# Fitting an antibody to an acidic protein surface

An acidic surface is awkward to cover: carboxylates give up water reluctantly, so a binder must offer them polar partners while also fitting the nonpolar side chains nearby. This site on a Thoeris anti-defense 2-like domain-containing protein from Eubacteriales poses that problem to an antibody Fv.

Target: MYIHEAVREALKKNTLIIRASAKETESDTYSAIRPTNSYDTCLLLVMKGERIDRACRWWNPTADDLMADDWTVIKE

Starting Fv: VH: EVQLVQSGAEVKKPGASVKVSCKASGYTFTKRWTHWVRQAPGQGLEWIGGILLRFDVTKYRQKFQGRVTMTADTSTSTVYMELSSLRSEDTAVYYCARTNSYYTSYGYYFYLAVWGQGTLVTVSS VL: DVQVTQSPSSLSASVGDRVTITCRSSQSHPLYPSPSRWSWYLHKPGKAPQLLIYEASKRASGVPDRFSGSGSGTDFTLTISSLQPEDFATYYCMQNLYSRATFGQGTKVEIK

Predicted structure:
Amino acid sequence: MYIHEAVREALKKNTLIIRASAKETESDTYSAIRPTNSYDTCLLLVMKGERIDRACRWWNPTADDLMADDWTVIKE
Amino acid sequence: EVQLVQSGAEVKKPGASVKVSCKASGYTFTKRWTHWVRQAPGQGLEWIGGILLRFDVTKYRQKFQGRVTMTADTSTSTVYMELSSLRSEDTAVYYCARTNSYYTSYGYYFYLAVWGQGTLVTVSS
Amino acid sequence: DVQVTQSPSSLSASVGDRVTITCRSSQSHPLYPSPSRWSWYLHKPGKAPQLLIYEASKRASGVPDRFSGSGSGTDFTLTISSLQPEDFATYYCMQNLYSRATFGQGTKVEIK
Repeated sequence: MYIHEAVREALKKNTLIIRASAKETESDTYSAIRPTNSYDTCLLLVMKGERIDRACRWWNPTADDLMADDWTVIKE
Repeated sequence: EVQLVQSGAEVKKPGASVKVSCKASGYTFTKRWTHWVRQAPGQGLEWIGGILLRFDVTKYRQKFQGRVTMTADTSTSTVYMELSSLRSEDTAVYYCARTNSYYTSYGYYFYLAVWGQGTLVTVSS
Repeated sequence: DVQVTQSPSSLSASVGDRVTITCRSSQSHPLYPSPSRWSWYLHKPGKAPQLLIYEASKRASGVPDRFSGSGSGTDFTLTISSLQPEDFATYYCMQNLYSRATFGQGTKVEIK
């Protein structure tokens, strides 16, 4: 799905969004995005398995992130 | 040692379905895309689609949408590609391949690093 | 819907010749001018395809130095600097975007 569709779904279900292509790795650690309407904007979460290991404010999307259709939602 | 081992050749009649298997070893196959590519006699390589099990994502080339289904069995580290409503033009060698992915400031890229040996599917009356 | 045109469709060459194969995208991707989306594959009858070049110019492990890739914009080129007997095969480029792929139609390289 495109990012606006993924964000809409994530806000309704209180879930995270990821780029499916970005998660092809042998590591158990990966990044996911939590959409918010706060001053922190969208959060960049460093995930370890299903756990949040670290949260960073002010995720900055790239042009690729805005145009891609490989966004998906994941449950916390 | 990374390997992809595919099921044996199949002969099918038009209108039937075929399910080709691709067993992965030497890596965590749920964390890598597996793609499927075919080559019909006298034709070039044609991308069919791919699956990433970690997040339940599939991508299919539009011409196969509605006829192809990709699934997997994590207990056997095996990916399946099922093609339905077979036609004579679906006669081809079918390959599975594992990706390597690469992230740049310009986006995500991939290439097909490891290939299975191929499975001949023949569709004939 | 990006189309990839590969040229020539076939060629005949002698051992030791320099061979050049070109792929062209129907248009430059407006957000991704990077050549990193291109890869090259070798395919012999009865065998699986083999990765030769990834990210436009990087050789895969075990690929001889005579194979090189280059490109800019919409044009991407595979060069074989000195053709060897084992190099007769069909060569394919591939362009990727958003977990989708498009192959060129292939170039059959035949030994004279």

Every structure and outcome here is computed, and none is measured. Numbering is sequential along each chain, with antibody residues labelled heavy or light. Each round mutates the parent, the best design so far.

## Round 1: heavy p.Arg54Tyr, light p.Leu31Val

What do a tyrosine in CDR-H2 and a valine in CDR-L1 change?

Prediction: Modelled binding is about the same, so the parent stays. Heavy Arg54 only grazes target Lys23 and Thr25, whereas tyrosine packs against Lys23 and hydrogen-bonds to it, with no evident benefit. Neither residue at light position 31 holds a steady target contact.

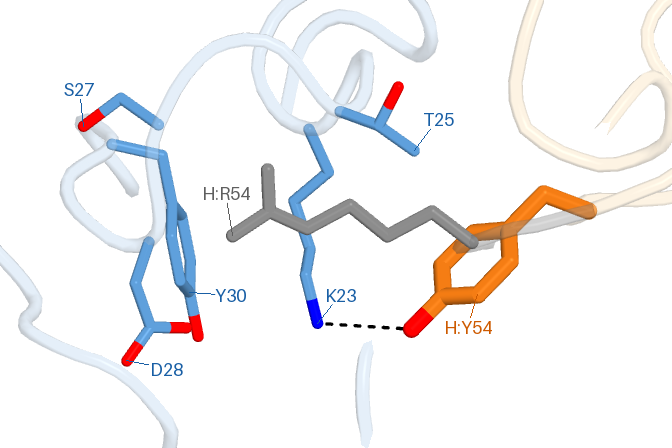
Heavy p.Arg54Tyr is shown with the old side chain gray, the new one orange, and target residues, including Lys23 and Thr25, blue. Each close-up shows one of several predicted models, with close polar atoms joined by dashes; the discussion ignores those that don't recur across predictions.

## Round 2: heavy p.Leu52Phe, heavy p.Ser101Gly

How does adding a CDR-H2 ring while removing a CDR-H3 side chain fare?

Prediction: Predicted binding is far stronger, and both mutations carry forward. Heavy Leu52 meets only target Ala20; phenylalanine also reaches Lys23 and Glu24, plausibly covering their aliphatic portions. Glycine gives up the serine's hydrogen bond to target Glu24.

Elsewhere, heavy Trp33 gains packing against target Asp70, heavy Tyr103 hydrogen-bonds to target Asp65, and heavy Tyr108 makes a backbone hydrogen bond with target Asp64. Glycine may let the loop settle, but neither mutation can be credited alone.

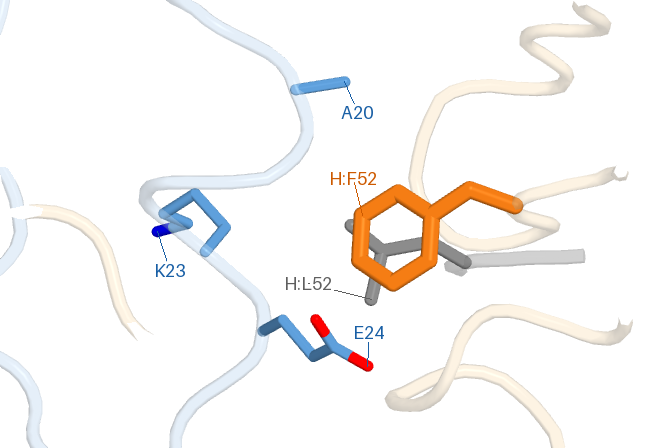
Heavy p.Leu52Phe is shown with target Ala20, Lys23 and Glu24.

## Round 3: heavy p.Arg32His, heavy p.Tyr108Arg

What happens when CDR-H1 loses an arginine and CDR-H3 gains one?

Prediction: The model finds binding far less likely, and the parent stays. In the parent, heavy Arg32 rests against target Glu24, while heavy Tyr108 packs against target Ser21 and hydrogen-bonds with Glu24 and Asp64. The variant cannot be placed reliably, so its contacts are unknown.

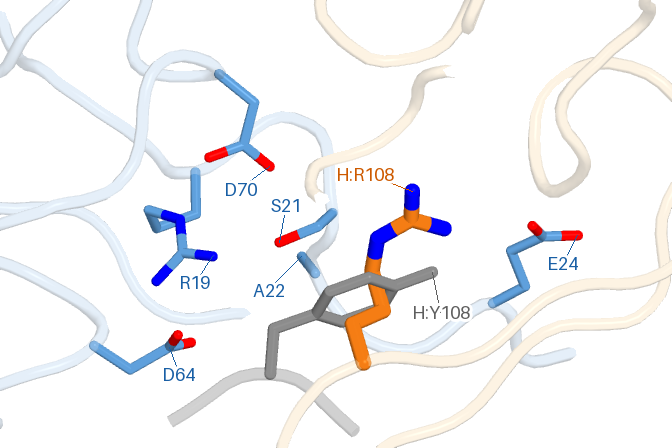
Heavy p.Tyr108Arg is shown with target Arg19, Ser21, Glu24 and Asp64.

## Round 4: heavy p.Lys31Asn, heavy p.Thr99Arg

How does the site respond to a CDR-H1 amide and a CDR-H3 arginine?

Prediction: Computed binding is much weaker, and neither mutation is kept. Heavy position 31 trades a salt bridge with target Glu26 for a hydrogen bond to the target Thr25 backbone. Heavy Arg99 replaces threonine's hydrogen bond to target Glu24 with a salt bridge and also bonds to target Ser21.

Despite other new contacts, packing against target Arg19, Asp70 and Thr72 is lost from heavy Tyr103, Trp33 and Phe55, respectively. The bulky arginine may disturb the surrounding fit.

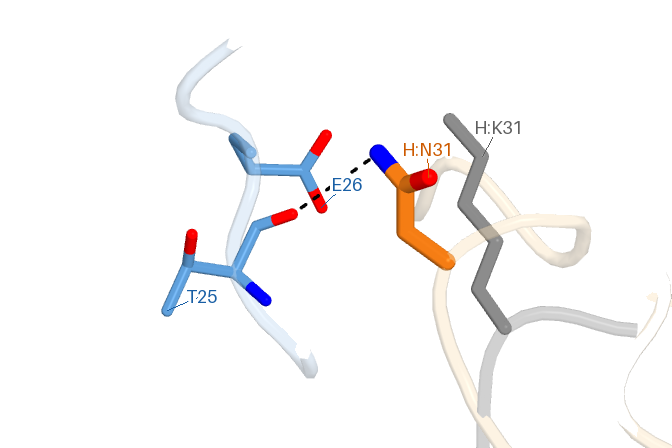
Heavy p.Lys31Asn is shown with target Thr25 and Glu26.

## Round 5: heavy p.Tyr108Arg, light p.Tyr98Gly

What follows from replacing a tyrosine in each CDR3?

Prediction: The parent stays, as predicted binding is far weaker. Light Tyr98 lies against target Ala63, Asp64 and Met67, helical residues that glycine has no side chain to cover. The heavy Tyr108 ring at target Ser21 also goes. With no dependable model of the complex, the two effects cannot be separated.

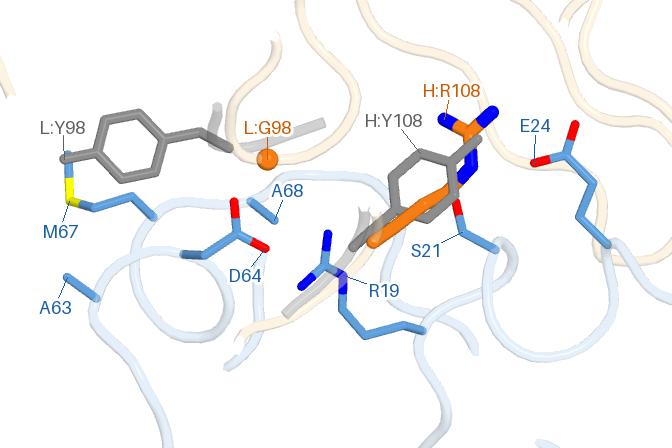
Heavy p.Tyr108Arg and light p.Tyr98Gly are overlaid on the parent's pose with target Ser21, Glu24, Asp64 and Met67.

## Round 6: heavy p.Thr99Arg, heavy p.Tyr108Arg

How do two CDR-H3 arginines fare near a target glutamate?

Prediction: By the model, this variant is much less likely to bind and is dropped. Both original residues hydrogen-bond to target Glu24; where the arginines sit is uncertain. Opposite charge apparently cannot substitute for a side chain of suitable size and shape.

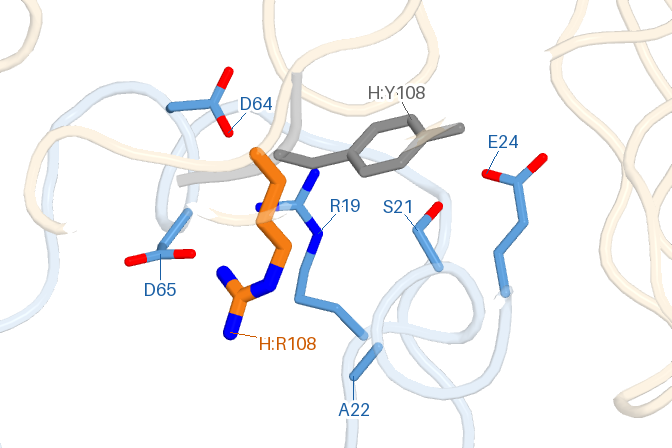
Heavy p.Tyr108Arg is overlaid on the parent's pose with target Arg19, Ser21 and Glu24.

## Round 7: heavy p.Arg32His, light p.Tyr98Gly

What does pairing the CDR-H1 histidine with the CDR-L3 glycine do?

Prediction: Expected binding is far weaker, leaving the parent in place. The mutations alter residues that pack against target Glu24 and the helix around target Asp64, and no trustworthy pose emerges. Heavy Tyr108 is intact, so a large loss does not require changing it.

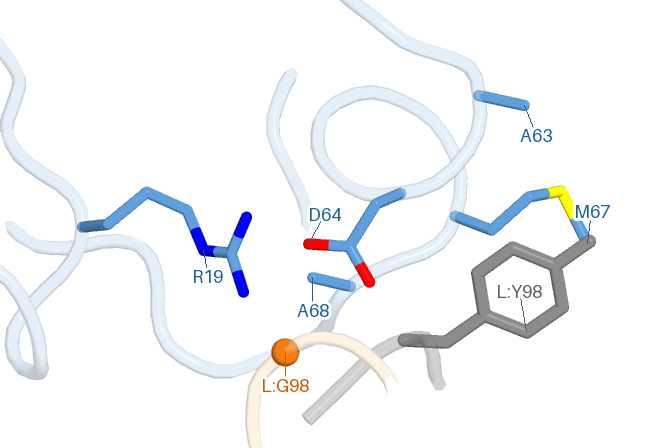
Light p.Tyr98Gly is overlaid on the parent's pose with target Ala63, Asp64 and Met67.

## Round 8: heavy p.Tyr103Asp, light p.Arg37Tyr

What comes of adding an acid to CDR-H3 and removing a base from CDR-L1?

Prediction: Modelled binding weakens sharply, and the pair is discarded. Heavy Tyr103 packs against target Arg19 and Ala22 and hydrogen-bonds to Asp65; light Arg37 forms a salt bridge with target Asp64. The new contacts are unresolved, but a more negative binder plausibly suits these aspartates poorly.

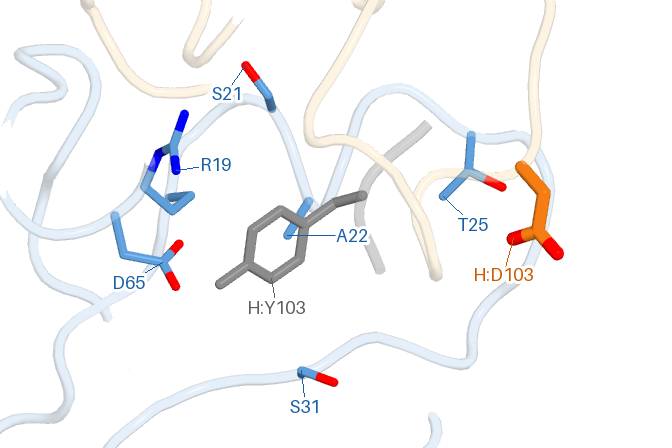
Heavy p.Tyr103Asp is overlaid on the parent's pose with target Arg19, Ala22 and Asp65.

## Round 9: heavy p.Gly101Ser, light p.Ser36Tyr

What if serine returns to CDR-H3 while CDR-L1 gains a ring?

Prediction: Predicted binding is weaker, so the parent stays. Serine restores the hydrogen bond to target Glu24 that glycine lacks. However, heavy Tyr103 loses target Arg19, Ala22 and Asp65, with heavy Tyr108 taking over the first two. Light position 36 has no steady target contact either way. This suggests, without isolating it, that glycine permits a better loop arrangement.

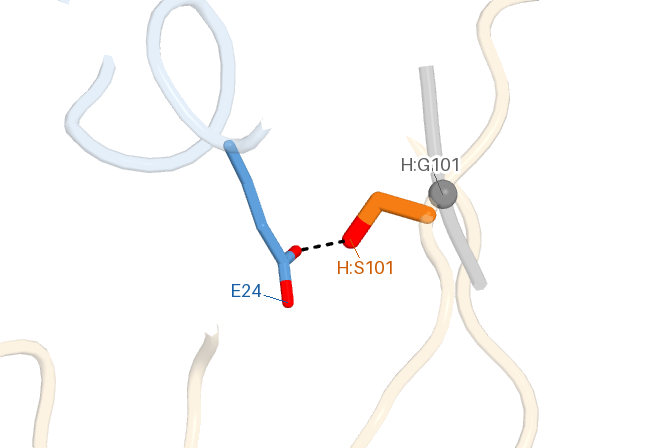
Heavy p.Gly101Ser is shown with target Glu24.

## Round 10: heavy p.Val57Leu, light p.Leu97Tyr

How do larger side chains fare in CDR-H2 and CDR-L3?

Prediction: Binding becomes far less likely in the model, and neither is kept. Heavy Val57 touches target Ala20 and Thr72; leucine retains only Ala20. Light Leu97 brushes target Asp64, while tyrosine finds no lasting contact.

Heavy Lys59 gains a salt bridge with target Asp69, but heavy Trp33 and light Ser99 leave target Asp70, and light Tyr98 loses its backbone hydrogen bond. Extra bulk may shift the interface.

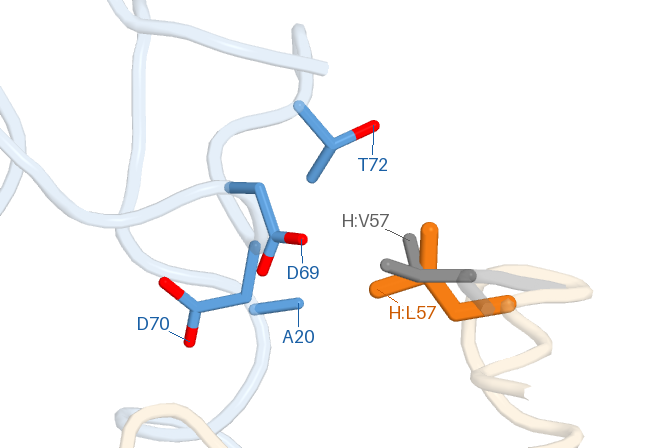
Heavy p.Val57Leu is shown with target Ala20, Asp69, Asp70 and Thr72.

## Round 11: heavy p.Asn100Arg, light p.Tyr98Glu

What do opposite charges in the two CDR3 loops bring?

Prediction: They give much weaker computed binding and are dropped. Heavy Asn100 scarcely reaches target Glu24, whereas light Tyr98 covers target Ala63, Asp64 and Met67. The variant's placement is uncertain, but glutamate would remove the ring and could repel Asp64.

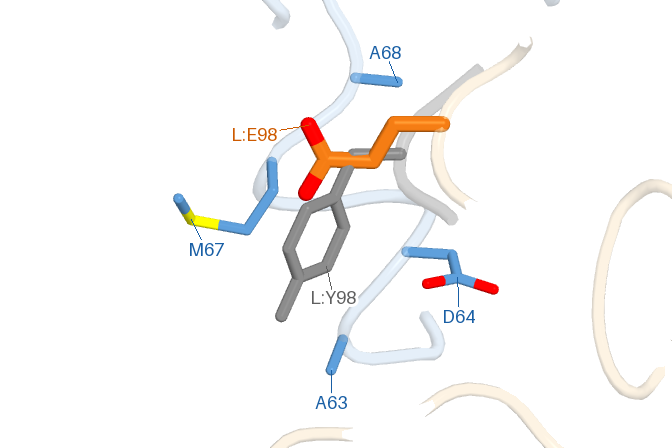
Light p.Tyr98Glu is shown with target Ala63, Asp64 and Met67.

## Round 12: heavy p.Tyr106Phe, light p.Ser99Glu

What happens when CDR-H3 sheds a hydroxyl and CDR-L3 gains a carboxylate?

Prediction: Far weaker binding is predicted, and the parent remains. Heavy Tyr106 only skims target Thr62, while light Ser99 sits against target Asp70. Repulsion between glutamate and Asp70 is plausible, though there is no reliable structure to confirm it.

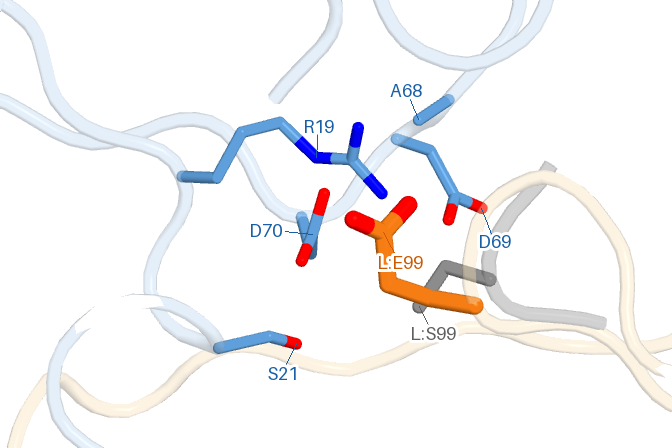
Light p.Ser99Glu is overlaid on the parent's pose with target Arg19, Asp69 and Asp70.

## Round 13: heavy p.Ser105Arg, light p.Tyr98Asn

How does a CDR-H3 arginine combine with a CDR-L3 amide?

Prediction: The model rates the pair far less likely to bind, so it is set aside. Heavy Ser105 makes marginal contact with target Thr62, and asparagine probably cannot reproduce light Tyr98's broad contact with the target helix. The variant's own contacts remain undetermined.

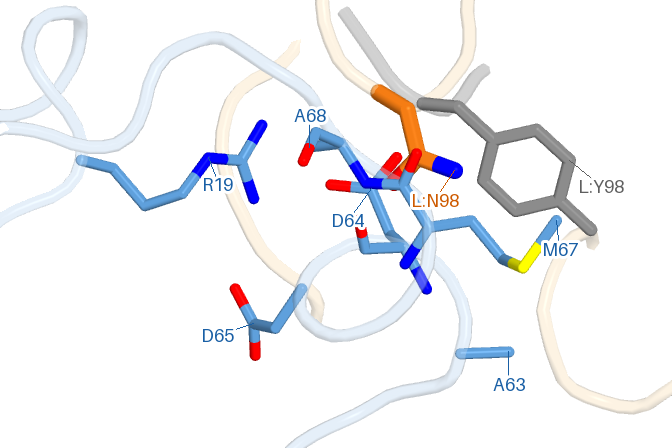
Light p.Tyr98Asn is overlaid on the parent's pose with target Ala63, Asp64 and Met67.

## Round 14: heavy p.Ser105Arg, light p.Ser99Asp

How does the same arginine combine with a CDR-L3 aspartate?

Prediction: Modelled binding is weaker, and the parent stays. Heavy Arg105, like serine, only grazes target Thr62. Where light Ser99 packs against target Asp70, aspartate forms a salt bridge with target Arg19 but lies near the like charges of target Asp64 and Asp70. Heavy Phe52 also loses target Lys23, and heavy Val57 loses target Thr72. Repulsion may outweigh the new bridge.

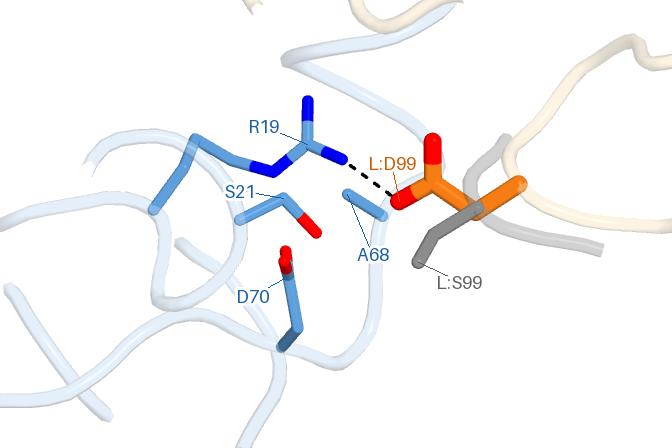
Light p.Ser99Asp is shown with target Arg19 and Asp70.

## Round 15: heavy p.Phe55Met, heavy p.Tyr103Ile

What follows when rings in CDR-H2 and CDR-H3 become nonaromatic hydrophobic side chains?

Prediction: Predicted binding is stronger, and both mutations are kept. Methionine retains phenylalanine's contacts with target Ala20, Lys23 and Thr72 but loses Ile18 and Ile74. Isoleucine keeps target Ala22, giving up Arg19 and Asp65.

Heavy Arg54 gains a hydrogen bond to the target Thr25 backbone, while light Arg100 loses one to target Tyr2. These contacts do not clearly explain the gain, and neither mutation is tested alone.

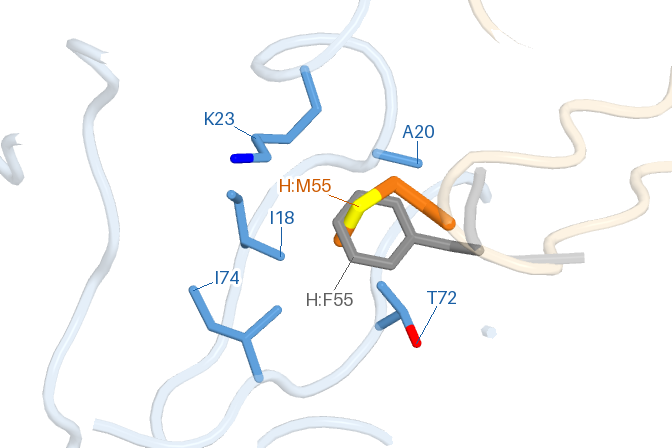
Heavy p.Phe55Met is shown with target Ile18, Ala20, Lys23, Thr72 and Ile74.

## The resulting design

The overall best carries heavy p.Leu52Phe, p.Phe55Met, p.Ser101Gly and p.Tyr103Ile. Its predicted binding is far stronger than the starting design's, and its interface is confidently modelled.

Final Fv: VH: EVQLVQSGAEVKKPGASVKVSCKASGYTFTKRWTHWVRQAPGQGLEWIGGIFLRMDVTKYRQKFQGRVTMTADTSTSTVYMELSSLRSEDTAVYYCARTNGYITSYGYYFYLAVWGQGTLVTVSS VL: DVQVTQSPSSLSASVGDRVTITCRSSQSHPLYPSPSRWSWYLHKPGKAPQLLIYEASKRASGVPDRFSGSGSGTDFTLTISSLQPEDFATYYCMQNLYSRATFGQGTKVEIK

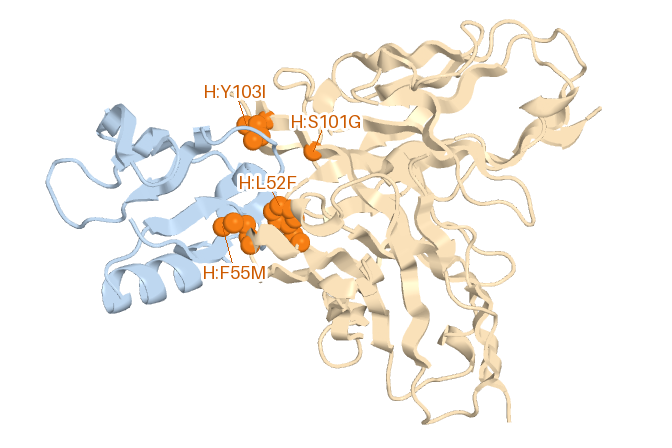
The whole final complex shows the target pale blue, the binder pale orange, and side chains changed from the start as orange spheres.

## What this target wants

Because mutations come in pairs, preferences at single positions are inferences. The predictions favor hydrophobic packing around target Ala20, Ala22, Lys23 and Thr72, supplied on the heavy chain by aromatic Phe52, flexible Met55, compact Val57 and branched Ile103, with glycine at heavy position 101.

They also favor keeping the partners of the target's acids: heavy Lys31 for Glu26; heavy Arg32, Trp33 and small, polar Thr99 for Glu24; light Arg37 for Asp64; and small, neutral light Ser99 for Asp70. Tyrosines suit heavy position 108, against target Ser21, and light position 98, against target Ala63, Asp64 and Met67.

The predictions disfavor replacing those rings, placing acids at light positions 98 and 99 or heavy position 103, and adding bulk at heavy positions 57 and 99 or light position 97. A new salt bridge appears not to help when the surrounding packing is lost.